User: The target is a thioredoxin-like fold domain-containing protein from unclassified Planctomycetota.

Target sequence: MTVAIFGKEDCQICKAARKKIAFFLGKWGLSGKVATKFYDMSTVDGMAEGAFHDVLEIPTTIIFAGEKSLARWEGKLPPSSELGAHLQNSLK

Starting nanobody, numbered sequentially: QVQLQESGGGLVQAGGSLRLSCAASGRTSSITVVGWFRQAPGKEREFVAAINWRDGSTYDADSVKGRFAISRDNAKNTVYLQMNSLKPEDTAVYYCAALALLDEDDRGRDRMYWGQGTQVTVSS

In silico complex, binder last:
């Protein structure tokens, strides 16, 4: 299970999204069980990946289980309750 | 806001060449990267090439490497895609896309802006 964050390095709300996700993964004891991946859309590889997943705004957060998308939040930080519902309940 | 207008598409014989243009207007100072994408009938949209706006570095997808070249003209806010040695498999609608600020006052939120596309048809 992977939490993918599409953003860019100098984006403050993107930094906030990364911090929020890392904080709650730690709080829930999931840091070793749920991977995080950041795609910098100001890079070629990040732009290509974002376009493949139809990312229209950053930050965008997507939860993947393998190739399947379980949830996505566009242009905002994922609410902690929704993030937890996907990550904690699925792993229990 | 950024507006993108593609041009230069058309019908061309296999082995031929075309040059696509993507003219950017609006708040172009916020552009960070511009890319070309294409979508053939019944296929997913695929990456073709991109150029980093700050340092000018370019990248090409493996499927077009050595045949296509992305470039820019900063004076005209225009990005080009030179397409050489065209194959029927290159037939698609070609889209220009730019990552740029959603709003000047919107700290840190960017949007991917898309042009409307230009058709490239390569006949055998």
């Amino acid at each position: 299970m992977t939490v993918a964050i599409f953003g860019k390095e100098d984006c403050q709300i993107c930094k906030a999204a990364r911090k929020k996700i890392a904080f709650f993964l730690g709080k829930w004891g999931l840091s070793g069980k749920v991977a995080t991946k950041f795609y910098d859309m100001s890079t070629v590889d990040g732009m290509a990946e974002g376009a493949f997943h139809d990312v229209l705004e950053i930050p965008t957060t997507i939860i993947f289980a393998g190739e399947k998308s379980l949830a996505r939040w566009e242009g905002k930080l994922p609410p902690s309750s929704e993030l937890g519902a996907h990550l904690q309940n699925s792993l229990k | 806001q950024v507006q993108l207008q593609e041009s230069g598409g058309g019908l061309v014989q296999a082995g031929g060449s075309l040059r696509l243009s993507c003219a950017a207007s609006g708040r172009t100072s916020s552009i960070t990267v511009v890319g070309w994408f294409r979508q053939a009938p019944g296929k997913e949209r695929e990456f073709v090439a991109a150029i980093n706006w700050r340092d000018g570095s370019t990248y090409d997808a493996d499927s077009v490497k050595g045949r296509f070249a992305i470039s820019r003209d900063n004076a005209k806010n225009t990005v080009y895609l030179q397409m050489n040695s065209l194959k029927p498999e290159d037939t698609a609608v070609y889209y220009c896309a730019a990552l740029a600020l959603l709003d000047e006052d919107d700290r840190g939120r960017d949007r991917m802006y898309w042009g409307q596309g230009t058709q490239v048809t390569v006949s055998s």

Expert: Every structure and outcome here is a prediction, with no measured affinity behind it.

User: How do A97E and R109Y together change affinity for the target?

Expert: They probably lower it sharply. In the binder's CDR3, Ala97 grazes the target's Met47 and Arg109 rests on its Gly75. The variant cannot be placed reliably, so its contacts are unknown. A charge beside a greasy methionine may be costly, but either swap could be responsible.

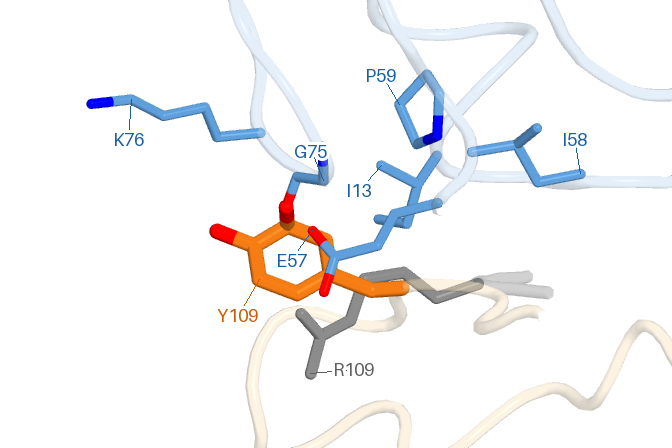
R109Y near the target's Ile13, Glu57 and Gly75, with the old side chain gray, the new one orange and target residues blue. Throughout, dashed lines are the polar contacts of just the one model drawn; only those that persist from model to model count as bonds in the text.

User: Would A50R with R111N be a stronger or a weaker candidate?

Expert: Weaker, it seems, with no dependable bound structure. Ala50 in CDR2 sits against the target's Val44, where a long, charged arginine may fit poorly. Arg111 in CDR3 forms a salt bridge with the target's Glu57, which neutral asparagine cannot do.

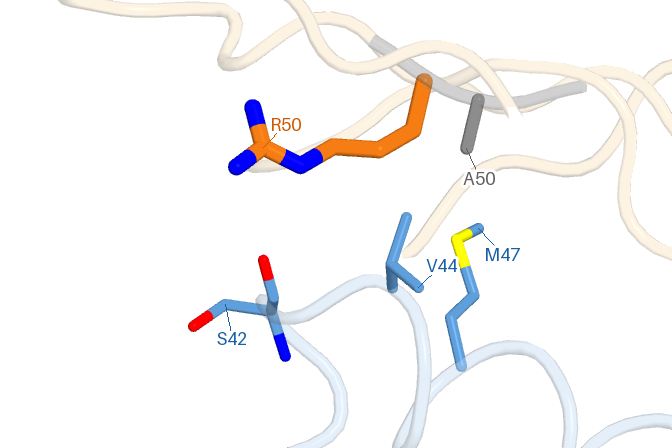
A50R beside the target's Ser42, Val44 and Met47.

User: Is L99H with L102E predicted to bind weaker than the running best, or stronger?

Expert: Much weaker, most likely. In CDR3, Leu99 leans on the target's Met41 and Leu102 brushes its Glu57. The variant's placement is uncertain, though histidine may disturb a hydrophobic contact and glutamate could put like charges close together.

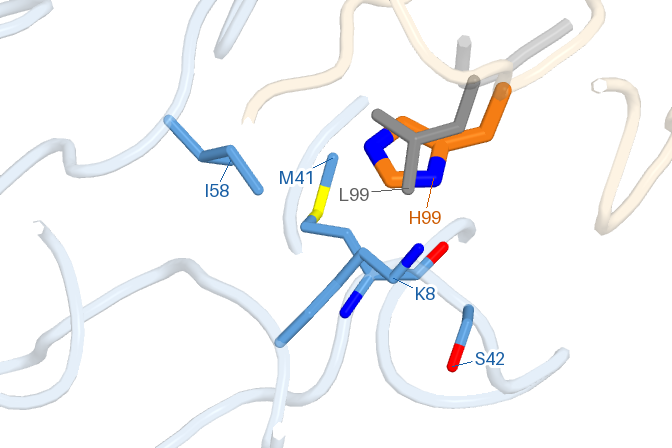
L99H near the target's Lys8, Met41 and Ile58.

User: Would ordering N52R with L99G give me a better binder than I have now?

Expert: No, a much worse one is predicted. Asn52 in CDR2 hydrogen-bonds to the backbone of the target's Ser42, a job arginine may be too long for. Glycine removes the side chain that meets the target's Met41. No trustworthy complex emerges to confirm either explanation.

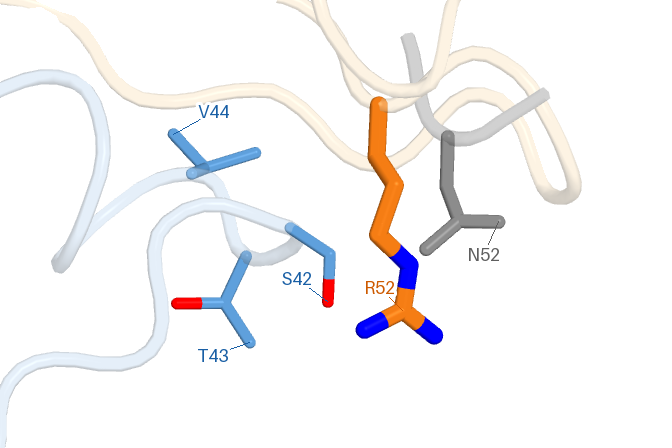
N52R beside the target's Ser42, Thr43 and Val44.

User: What do A98P and G108W do to binding?

Expert: They are expected to weaken it greatly. Both sites are in CDR3: Ala98 lightly touches the target's Met47, and Gly108 skims its Cys11, Ile13 and Ile58. The binding mode becomes unclear. Proline restricts the backbone and tryptophan needs far more room than glycine, so either might distort the loop.

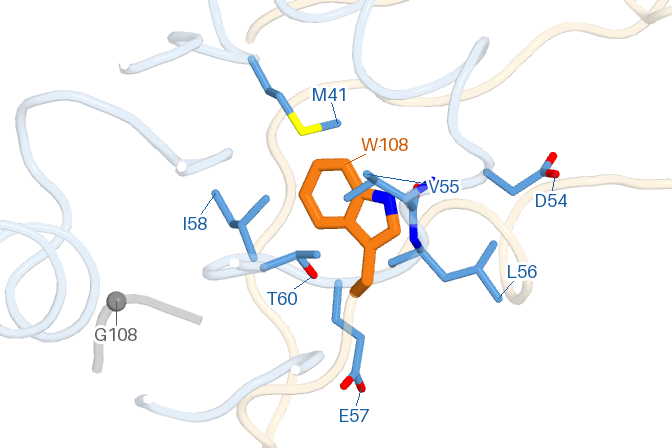
G108W, with the variant laid onto the earlier design's pose, near the target's Leu56, Glu57 and Ile58.

User: How do G35A and R109L change affinity?

Expert: They probably lower it. The binder's Gly35, in CDR1, just reaches the target's Met47, and even an added methyl might crowd that spot. Leucine replaces the polar Arg109 lying against the target's Gly75. With no reliable arrangement for the complex, the cause stays open.

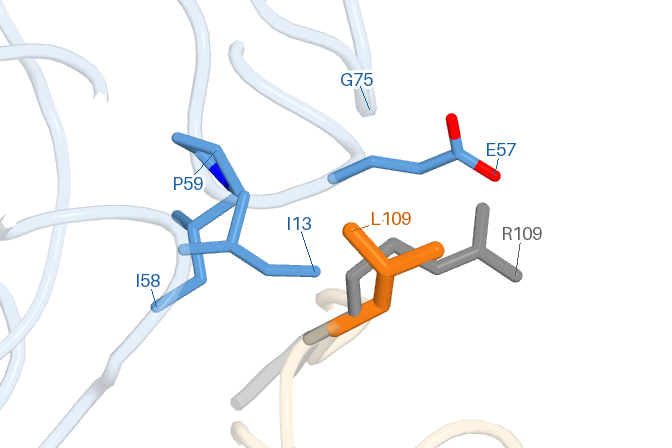
R109L near the target's Ile13, Glu57 and Gly75.

User: Would G108I with R109P be a stronger or a weaker candidate?

Expert: Far weaker, it seems, and again the binder has no settled position. These CDR3 residues originally lie by the target's Cys11, Ile13, Ile58 and Gly75. A branched residue followed by proline may stop the loop from adopting that shape. The starting design remains the running best.

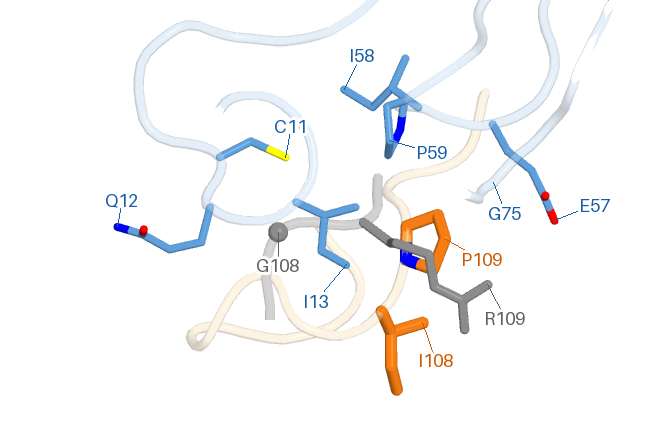
R109P and G108I near the target's Cys11, Ile13, Ile58 and Gly75.

User: Is V33L with D110E expected to bind weaker than the running best, or stronger?

Expert: Stronger, most likely. Leu33 in CDR1 touches the target's Ser42 and Met47, as valine did. Glu110 in CDR3 keeps aspartate's salt bridge to the target's Lys8, its contact with Ile58 and their backbone hydrogen bond.

The differences lie elsewhere. The binder's Arg107 and Arg109 gain hydrogen bonds to the target's backbone at Gln12 and Gly75, respectively, while its Phe37, Ala50 and Leu99 lose contact with the target's Ala48, Val44 and Met41. The longer side chains may let CDR3 settle better, though neither earns the credit alone. Both swaps carry forward.

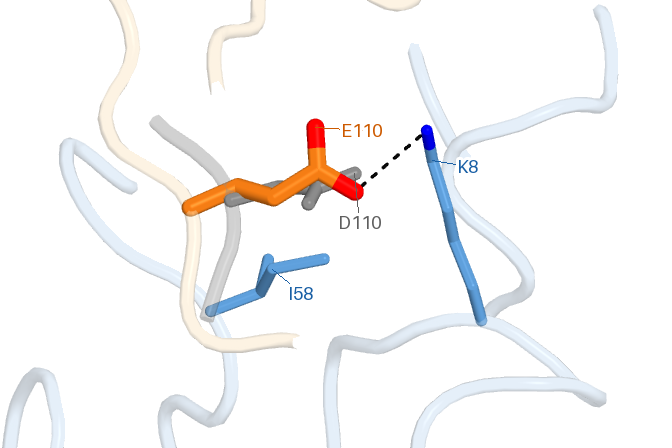
D110E beside the target's Lys8 and Ile58.

User: Would ordering D106N with R109H give me a better binder?

Expert: Yes, a better one is predicted. In CDR3, residue 106 has no lasting target contact before or after. His109 lies against the target's Ile13 and Gly75 as arginine did, but drops the hydrogen bond to the Gly75 backbone. These contacts do not explain the gain. The design becomes the running best, with both swaps kept.

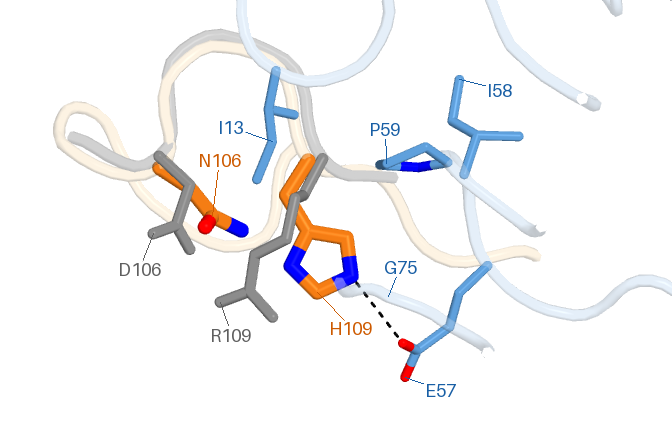
R109H and D106N, with the target's Ile13, Glu57 and Gly75.

User: What does L33N do to binding?

Expert: It is predicted to strengthen it. The binder's Leu33 rests on the target's Ser42 and Met47, whereas Asn33 hydrogen-bonds to its Lys8. The binder's Ala50 leaves the target's Met47, but Tyr59 in CDR2 gains a hydrogen bond to the target's Met41 backbone and contact with its Ser42 and Thr43.

This swap comes alone, so the credit is its own. A small amide apparently suits the nearby lysine and may let CDR2 sit more snugly. Asn33 joins the running best.

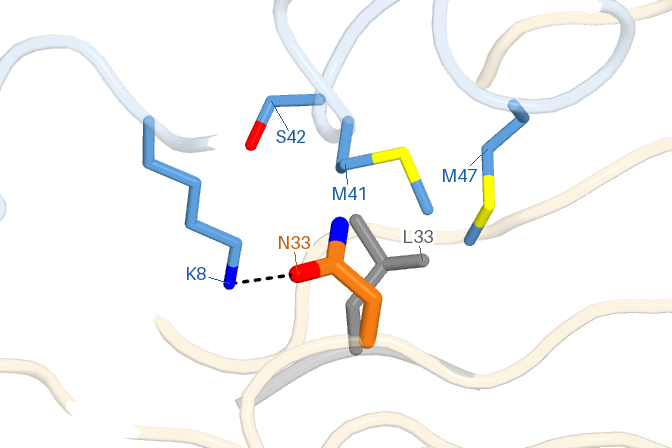
L33N among the target's Lys8, Met41, Ser42 and Met47.

User: How do Y59Q and R111S change affinity?

Expert: They probably lower it a great deal. The binder's Tyr59 spreads over the target's Ser42, Thr43, Val44 and Met47 and bonds to the Met41 backbone. Glutamine retains only Val44, hydrogen-bonding to its backbone. Ser111 gives up the salt bridge and merely brushes the target's Leu56 and Glu57. New contacts elsewhere, including the binder's Leu99 with the target's Met41, apparently cannot compensate.

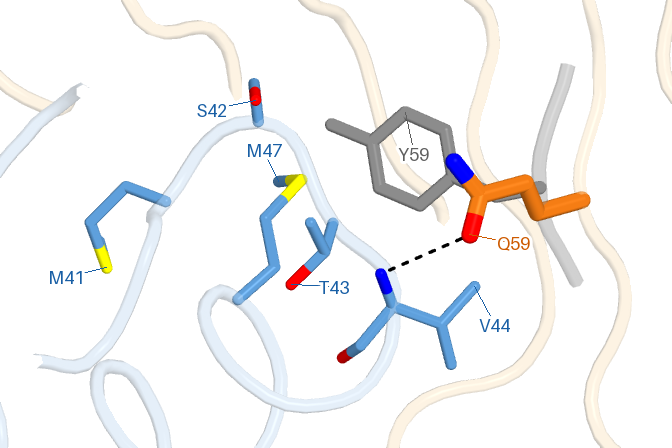
Y59Q beside the target's Met41, Ser42, Thr43, Val44 and Met47.

User: Would L99F with R111I be a stronger or a weaker candidate?

Expert: Much weaker, it seems. The binder's Phe99 presses on the target's Met41 and Ile58, where leucine now makes only glancing contacts. Ile111 still touches the target's Glu57 but cannot pair with its charge. The binder's Tyr59 also loses its hydrogen bond to the target's Met41 and its contact with Met47. Extra hydrophobic contact seems a poor trade for those interactions.

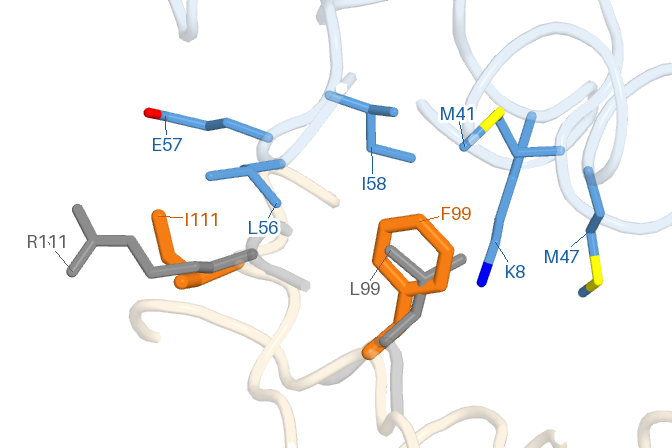
L99F and R111I near the target's Met41, Glu57 and Ile58.

User: Is Y59M with N106W predicted to bind weaker than the running best, or stronger?

Expert: Weaker, most likely. The binder's Met59 still covers the target's Ser42, Thr43 and Val44, but loses Met47 and has no hydroxyl for the Met41 backbone. Trp106, like asparagine, finds no steady partner, and His109 gains a hydrogen bond to the target's Gly75 backbone. Losing tyrosine is the likelier cause, although the swaps are not separated.

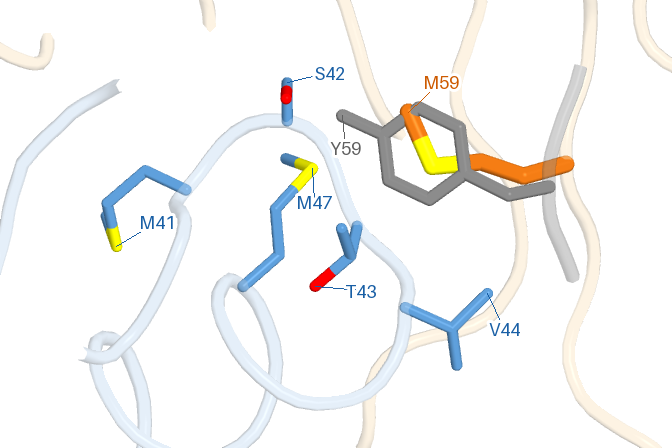
Y59M beside the target's Met41, Ser42, Thr43, Val44 and Met47.

User: Would ordering N52V with Y59W give me a better binder?

Expert: No, the prediction is a far worse one. In CDR2, Val52 loses asparagine's now faint touch on the target's Ser42. Trp59 contacts only the target's Val44 and lacks the bond to Met41. An aromatic ring alone appears insufficient: tyrosine's shape and hydroxyl may both matter.

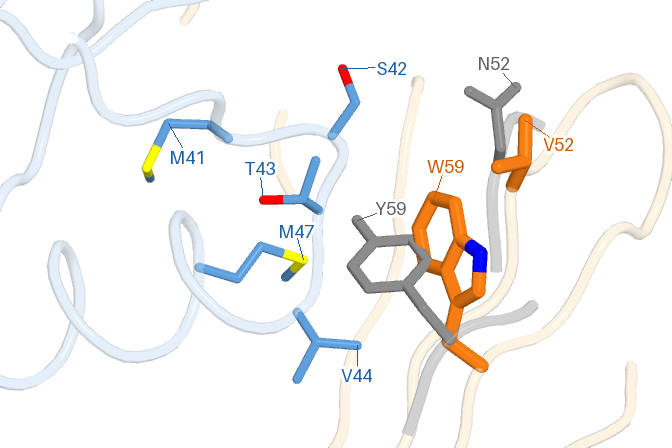
Y59W and N52V near the target's Met41, Ser42 and Val44.

User: What do R107K and R111L do to binding?

Expert: They are expected to weaken it. The binder's Lys107 keeps the backbone hydrogen bonds with the target's Gln12 and Ile13, which need no particular side chain, but no longer nestles against Ile13. Leu111 touches the target's Glu57 without a salt bridge. Every design replacing Arg111 fares worse, which suggests its charge matters, though each includes another swap.

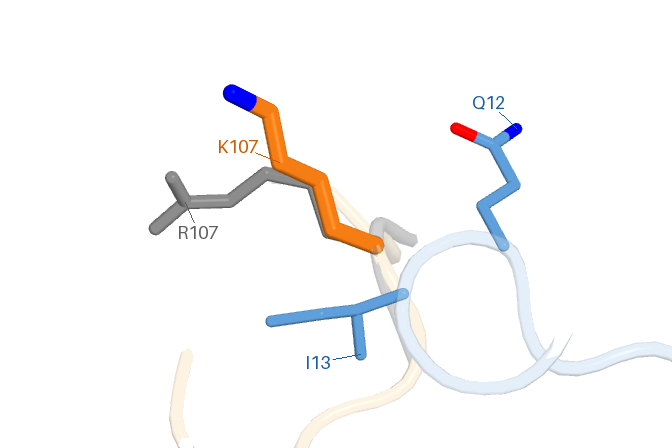
R107K beside the target's Gln12 and Ile13.

User: How do N33V and R54F change affinity?

Expert: They probably lower it steeply. The binder's Asn33 hydrogen-bonds to the target's Lys8, and Arg54 in CDR2 forms a salt bridge with the target's Asp10. Neither hydrophobic replacement can make those bonds, a plausible reason why no convincing complex is predicted.

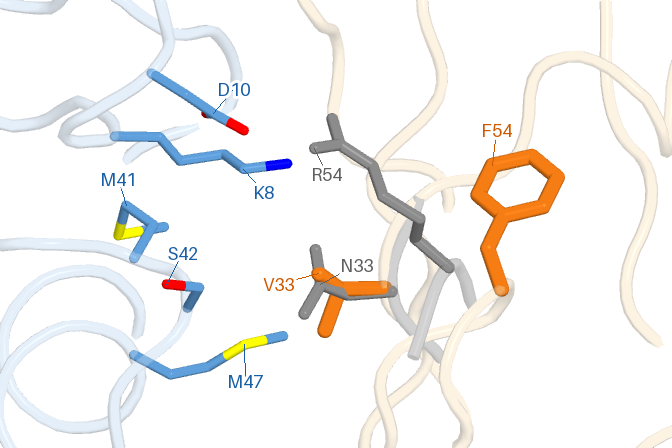
N33V and R54F near the target's Lys8, Asp10 and Met41.

User: Which design is best overall?

Expert: The one combining V33N, D106N, R109H and D110E. It is predicted to bind far better than the starting design, with a confidently modelled interface.

Final sequence: QVQLQESGGGLVQAGGSLRLSCAASGRTSSITNVGWFRQAPGKEREFVAAINWRDGSTYDADSVKGRFAISRDNAKNTVYLQMNSLKPEDTAVYYCAALALLDEDNRGHERMYWGQGTQVTVSS

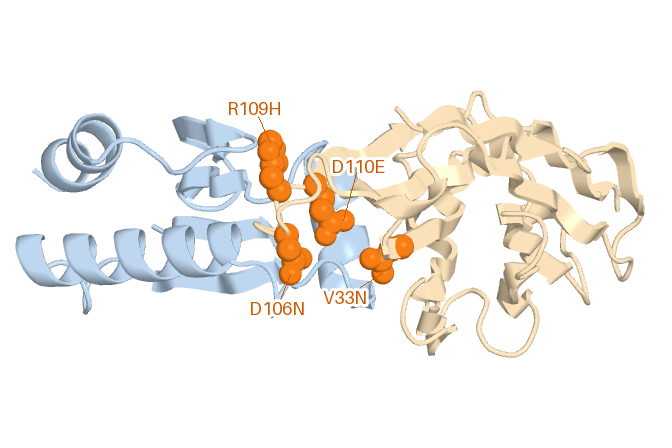
The whole final complex, with the target pale blue, the binder pale orange and side chains that differ from the start as orange spheres.

User: What does this target want from a binder?

Expert: The predictions favor polar partners for its charged residues. The target's Lys8 takes hydrogen bonds from the binder's Thr32 and Asn33 and a salt bridge from Glu110. Its Asp10, Asp54 and Glu57 pair with the binder's Arg54, Arg45 and Arg111, respectively, and the binder's His109 also hydrogen-bonds to that glutamate.

They also favor a CDR3 that follows the target's backbone, with the binder's Arg107 bonding to Gln12 and Ile13, Glu110 to Ile58, and Met112 to Leu56. The target's Val44, Met47, Ala48 and Ala51 form a hydrophobic patch covered by the binder's Phe37, Phe47, Tyr59 and Met112. Tyrosine seems the best fit tried at 59, since it also reaches the target's Met41 backbone.

They disfavor replacing the binder's Tyr59, Leu99 or Arg111, stripping polar groups from 33 and 54, adding bulk at Gly108, or putting proline at 98 or 109. Those warnings come from paired swaps, so each is tentative. Only asparagine at 33 shows a predicted benefit in isolation.